The target was the bacterial sulfur carrier protein ThiS.

Target sequence: MKVRVNGREESLPDGNVTLQELVETRGLVPERVVVELNLEVIPREHWPTVSLQAEDSVELVSFVGGG

Starting binder: SRERRYRRAFETFYYMAAEAGRQFRSGEISAGLARRILKFLAEEAYEAAKGHPKYKRVLEELLAYFERVGDDEFEARFGEFEAIMDKIEALVLQ

The two are predicted to dock like this:
Amino acid sequence: MKVRVNGREESLPDGNVTLQELVETRGLVPERVVVELNLEVIPREHWPTVSLQAEDSVELVSFVGGG
Amino acid sequence: SRERRYRRAFETFYYMAAEAGRQFRSGEISAGLARRILKFLAEEAYEAAKGHPKYKRVLEELLAYFERVGDDEFEARFGEFEAIMDKIEALVLQ
Repeated sequence: MKVRVNGREESLPDGNVTLQELVETRGLVPERVVVELNLEVIPREHWPTVSLQAEDSVELVSFVGGG
Repeated sequence: SRERRYRRAFETFYYMAAEAGRQFRSGEISAGLARRILKFLAEEAYEAAKGHPKYKRVLEELLAYFERVGDDEFEARFGEFEAIMDKIEALVLQ
């Protein structure tokens, strides 16, 4: 399936790919990431139950600096 | 202790919000995305840290900012957000 991640088109496996899996496969630190799906921020506790669909637009914003 | 949990939540918010603000100023994220992220983070921080009177007061000020400053005003009024973040920073440094 085709989705848009951070403004770029990406091909993901057909099937049930969750936001949790998307974050994990990119090696991001979950506590330092905010996920927006189709202009809606999705809380971290919901990531395991939200599956991507074709044409979804995802923004993965990581806050790795500072502190 | 609950006091340490409130402080940790408040400091985590400050760190993430300051970085999101920097990313907005640098053009790494759009005004719309920045506003939606910052509002979400402020709401989460309020719920986590509102047991601390000083954290509660400044977070309420920030939530009120988001109630009065909409999507189309956020970029022009970002300086008001930054002024509230200065108050938050002062509490973090105590």

All structures and binding outcomes described here were predicted by computation, and none was measured.

The first step was R36M, which, from what the model said, likely diminished binding greatly. Arg36, on the binder's second helix, had formed a salt bridge with target Glu36 and rested against target Leu39. With methionine, the binder could not be placed reliably. A neutral side chain cannot pair with a carboxylate, so the lost charge was a plausible cause. The starting design remained the template, the best design so far and the base for the next swap.

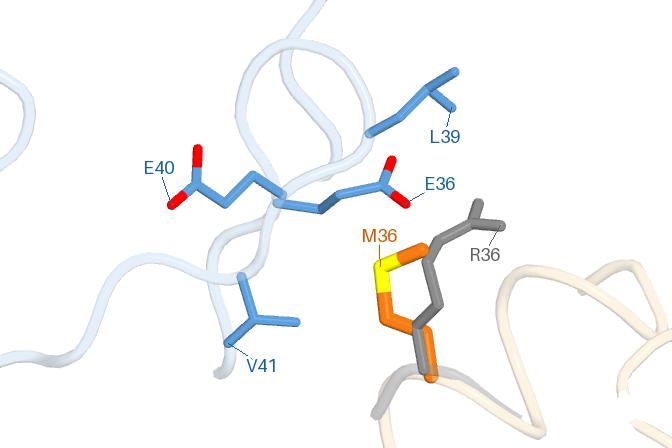
R36M is shown near target Glu36, Leu39 and Val41, with the old side chain gray, the new one orange and target residues blue. In every panel, a dashed line is a polar contact in that particular model; only those that persist from model to model count as bonds in the text.

Swapping in F40G was predicted to leave a far weaker binder of the target. Phe40, also on the second helix, had lain against target Val41 and Pro43, and no dependable binding arrangement emerged without it. Glycine probably left that nonpolar patch uncovered and may also have loosened the helix.

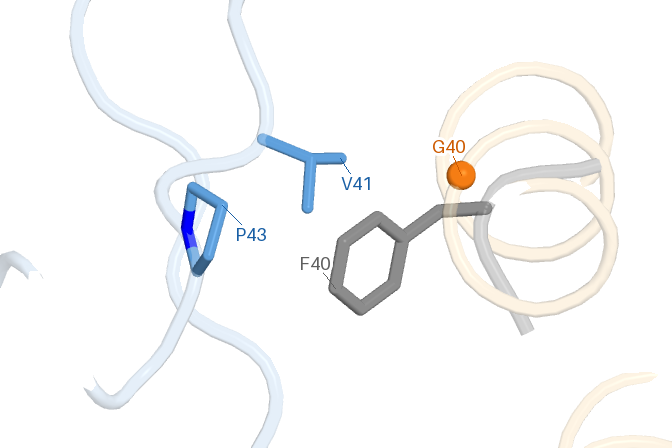
F40G is shown with target Val41 and Pro43.

The model suggested that M16F left affinity higher than before. On the binder's first helix, Phe16 touched target Arg32 and Phe63, just as Met16 had. Since the partners were unchanged, the gain may have come from shape: a flat, rigid ring can sit well against both an arginine and another ring. This variant became the template.

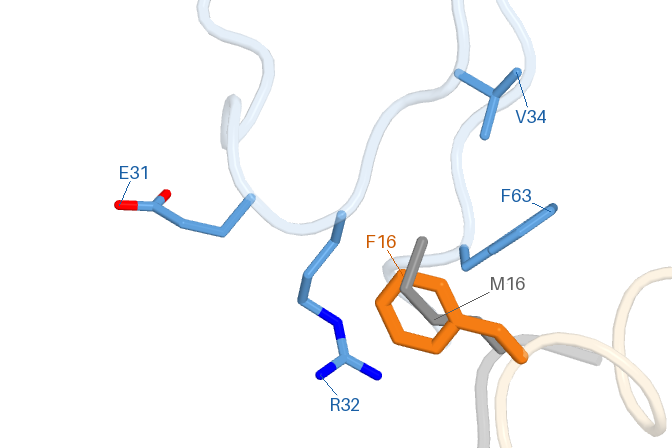
M16F is shown among target Glu31, Arg32, Val34 and Phe63.

Predicted binding under E19R was severely impaired. Glu19, on the binder's first helix, had leaned on target Phe63, whereas the arginine variant had no trustworthy placement from which to read contacts. Either the reversed charge or the extra length could have been responsible, and the swap was dropped.

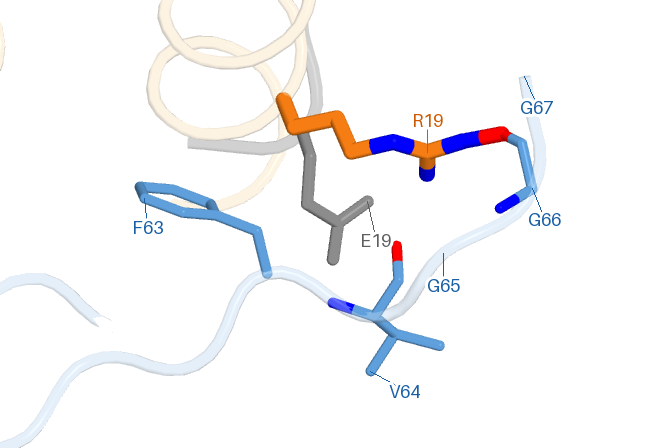
E19R is shown beside the target stretch from Phe63 to Gly67.

According to the model, L33H likely weakened binding by a wide margin. Leu33, on the binder's second helix, had fitted against target Glu36, Glu59 and Val61. Histidine left the position of the binder uncertain, perhaps because a polar ring was a poor substitute for leucine against the valine and the carbon stems of the glutamates. The template kept Leu33.

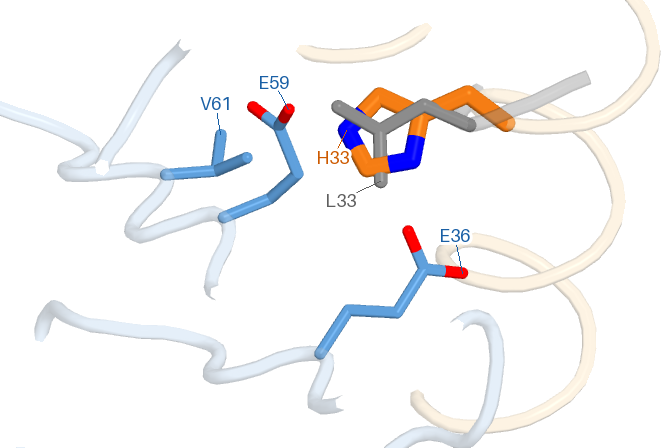
L33H is shown with target Glu36, Glu59 and Val61.

Swapping in I37V was expected to make a stronger binder. On the second helix, Val37 retained the isoleucine's contacts with target Val34 and Val61. Nearby, binder Phe40 reached target Val34 and binder Leu41 reached target Phe63, while binder Ala20 and Ile29 parted from target Phe63 and Val61, respectively. Trimming one carbon may have let the helix settle more snugly on the target. The swap joined M16F in the template.

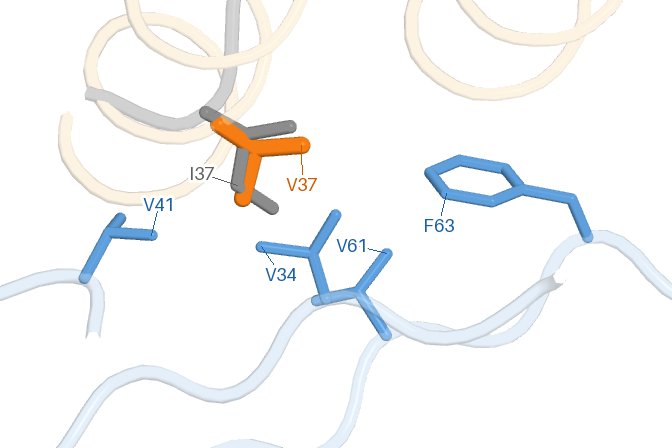
I37V is shown among target Val34, Val41, Val61 and Phe63.

At the next step, the model suggested that F40V left affinity far lower than before. Binder Phe40 had spanned target Val34, Val41 and Pro43, but valine reached only Val41. Binder Val37 also lost target Val61, although binder Ala20 regained target Phe63. Together with the glycine result, this implied that the site needed a large side chain, and the template stayed as it was.

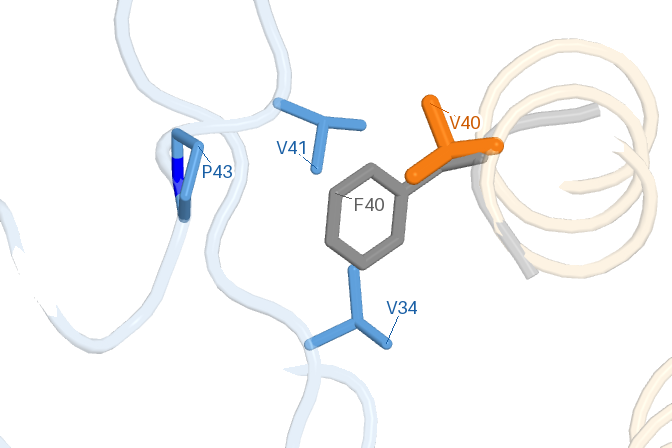
F40V is shown with target Val34, Val41 and Pro43.

Modelled binding under Q23M was essentially preserved. Gln23, on the binder's first helix, had hydrogen-bonded to the backbone of target Ser62, whereas methionine lay against target Val61 and Phe63. Binder Ala20 picked up target Phe63, and binder Val37 let go of target Val61. Nonpolar contact seemed to make up for the hydrogen bond, but with no net gain the swap was not kept.

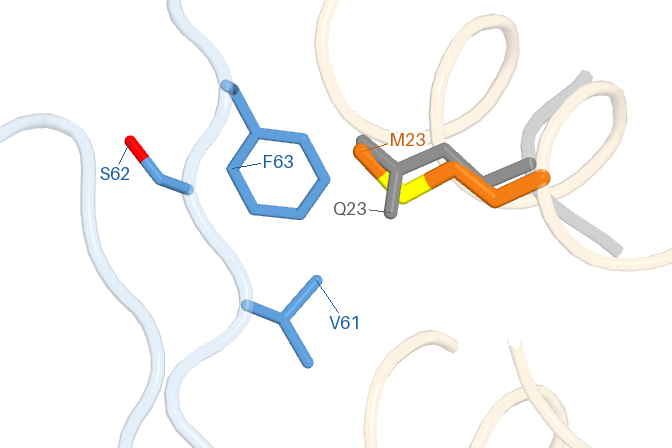
Q23M is shown beside target Val61, Ser62 and Phe63.

From what the model said, V69I likely had little effect on binding. The position lay in a binder loop, where neither valine nor isoleucine made lasting contact with the target, so the added carbon presumably had nothing to engage. The template kept Val69.

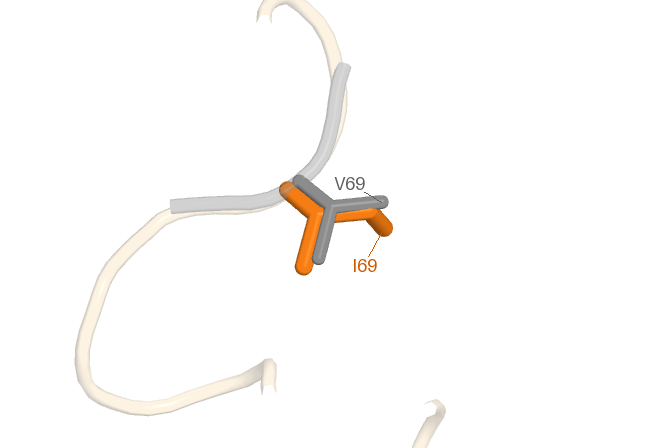
V69I is shown with no target residue near enough to draw.

Swapping in E19D was predicted to yield a stronger binder. Asp19 still touched target Phe63 and added a hydrogen bond to the backbone of target Val64. Binder Tyr15 also met target Gly66, and binder Val37 met target Phe63. The shorter side chain probably set its carboxylate where it could accept a bond from a backbone amide, a role arginine could not fill. E19D was carried forward with M16F/I37V.

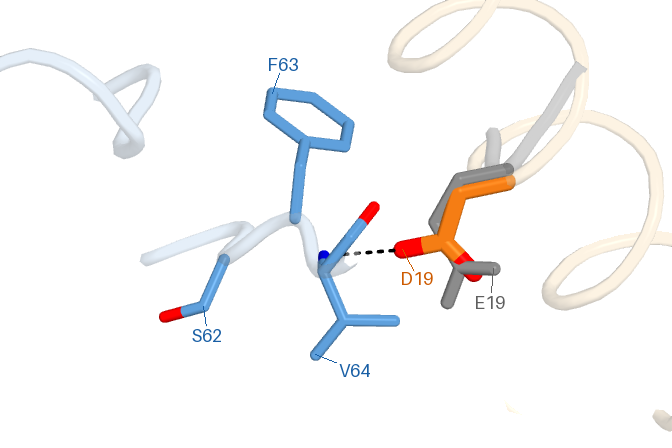
E19D is shown beside target Ser62, Phe63 and Val64.

The model indicated that L41F left affinity lower than before. On the binder's second helix, both leucine and phenylalanine touched target Val34 and Phe63. Binder Phe16, Ala20 and Ile29 gained contact with target Gly65, Phe63 and Val61, respectively, but binder Val37 lost target Val61 and binder Phe40 lost target Val34. The bulkier ring may have pushed its neighbours out of more valuable packing, and the swap was set aside.

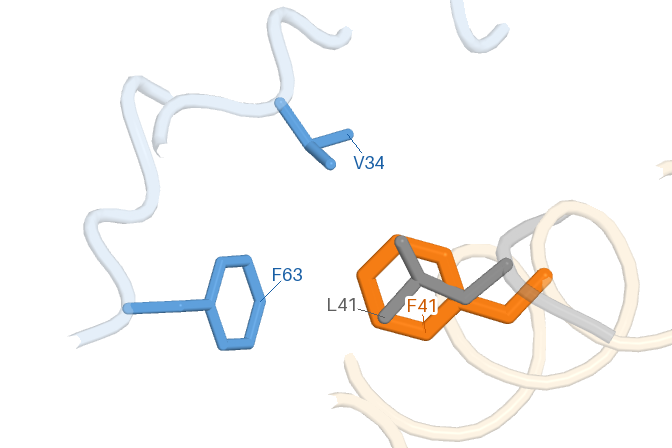
L41F is shown with target Val34 and Phe63.

Computed binding under F40M was heavily impaired. Methionine held on to target Val34 and Val41 but missed Pro43, and binder Val37 lost target Val61. Even a long nonpolar chain apparently could not replace the broad face of the ring, so Phe40 stayed in the template.

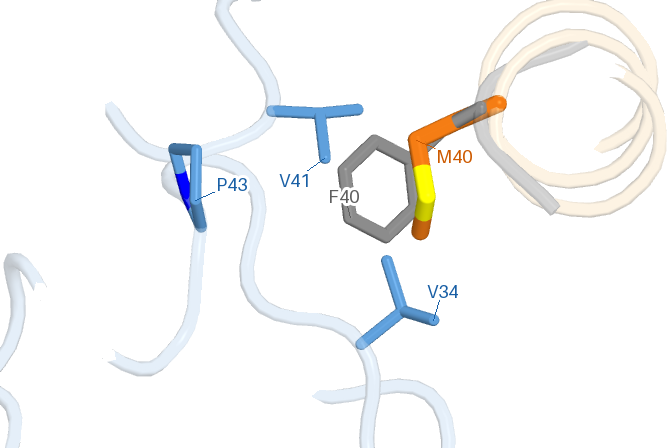
F40M is shown with target Val34, Val41 and Pro43.

By the model's account, A90E likely made no real difference to binding. Neither alanine nor glutamate at this site on the binder's fourth helix touched the target consistently, which would explain why a new charge was tolerated. The template was unchanged.

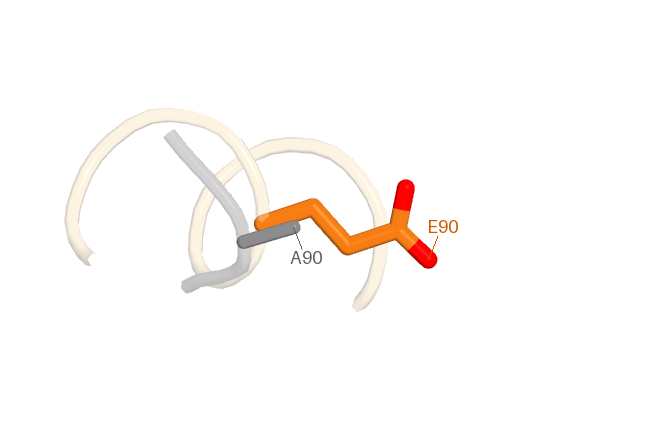
A90E is shown with no target residue within drawing range.

Swapping in F16H was expected to leave a roughly equally good binder. His16 touched target Arg32 and Phe63 as Phe16 had, while binder Arg36 lost its close packing against target Glu36. The result fitted the idea that a flat ring mattered more here than hydrophobicity alone. The template retained Phe16.

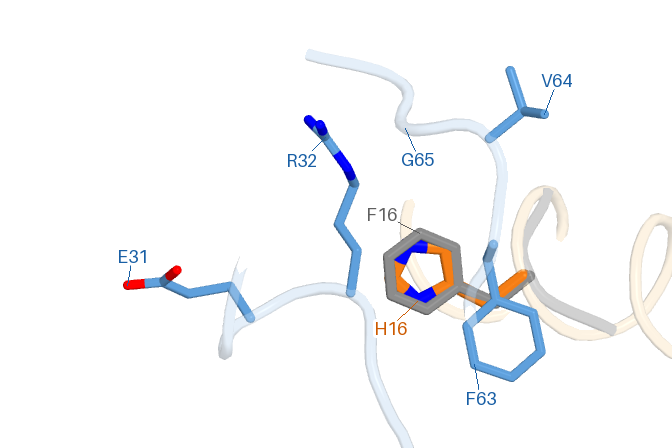
F16H is shown among target Glu31, Arg32, Phe63, Val64 and Gly65.

The model suggested that R36F left affinity much lower than before. In the template, binder Arg36 both pressed against target Glu36 and formed a salt bridge with it. The variant gave no reliable complex, which suggested that bulk could not stand in for positive charge. The swap was discarded.

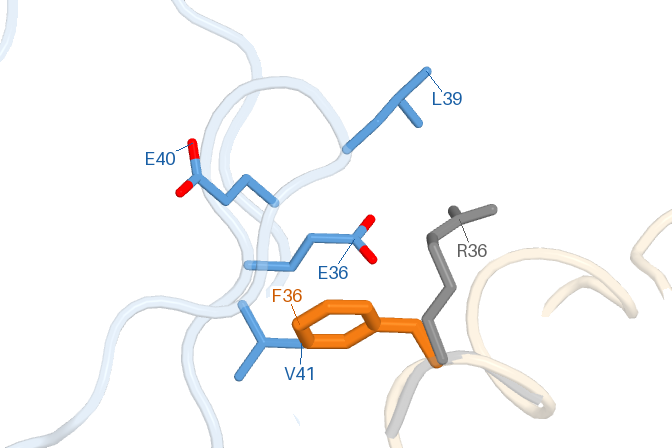
R36F is shown laid onto the earlier design's pose, near target Glu36, Leu39, Glu40 and Val41.

Under R36M, now tried on the M16F/E19D/I37V template, predicted binding was again severely impaired. The binder gave up its salt bridge to target Glu36 and once more could not be placed with any certainty. The gains elsewhere had apparently not made that charge pair dispensable, and Arg36 stayed.

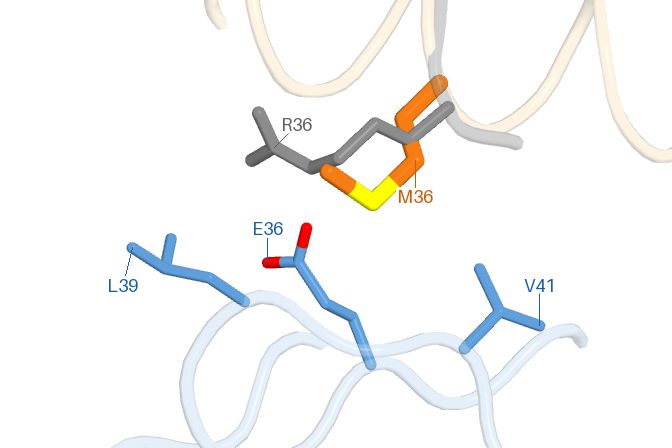
R36M is shown with target Glu36, Leu39 and Val41.

The best design overall was M16F/E19D/I37V, which ranked far above the start in predicted binding and had a confidently modelled interface.

Final binder: SRERRYRRAFETFYYFAADAGRQFRSGEISAGLARRVLKFLAEEAYEAAKGHPKYKRVLEELLAYFERVGDDEFEARFGEFEAIMDKIEALVLQ

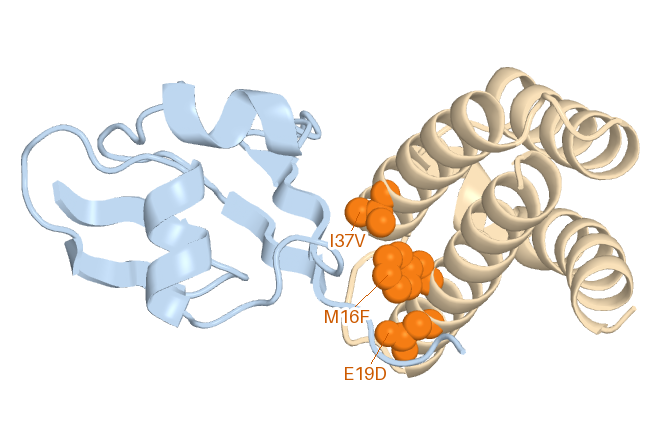
The whole final complex is shown with the target pale blue, the binder pale orange and the side chains changed by M16F/E19D/I37V as orange spheres.

Taken together, the predictions favored a second helix that covered the target's exposed nonpolar residues with closely fitted side chains. Binder Leu33 sat over target Val61, a compact Val37 over target Val34, Val61 and Phe63, an aromatic Phe40 over target Val34, Val41 and Pro43, and Leu41 over target Val34 and Phe63. Beside them, a positive Arg36 paired with target Glu36.

On the binder's first helix, the predictions favored a ring at position 16 against target Arg32 and Phe63, and a short acidic residue at 19 bonding to the backbone of target Val64. Position 23 accepted glutamine or methionine, and the swaps away from the interface, at 69 and 90, brought nothing. The binder changes to avoid, by these predictions, were a neutral residue at 36, a smaller or non-aromatic one at 40, histidine at 33, arginine at 19 and, less severely, added bulk at 37 or 41.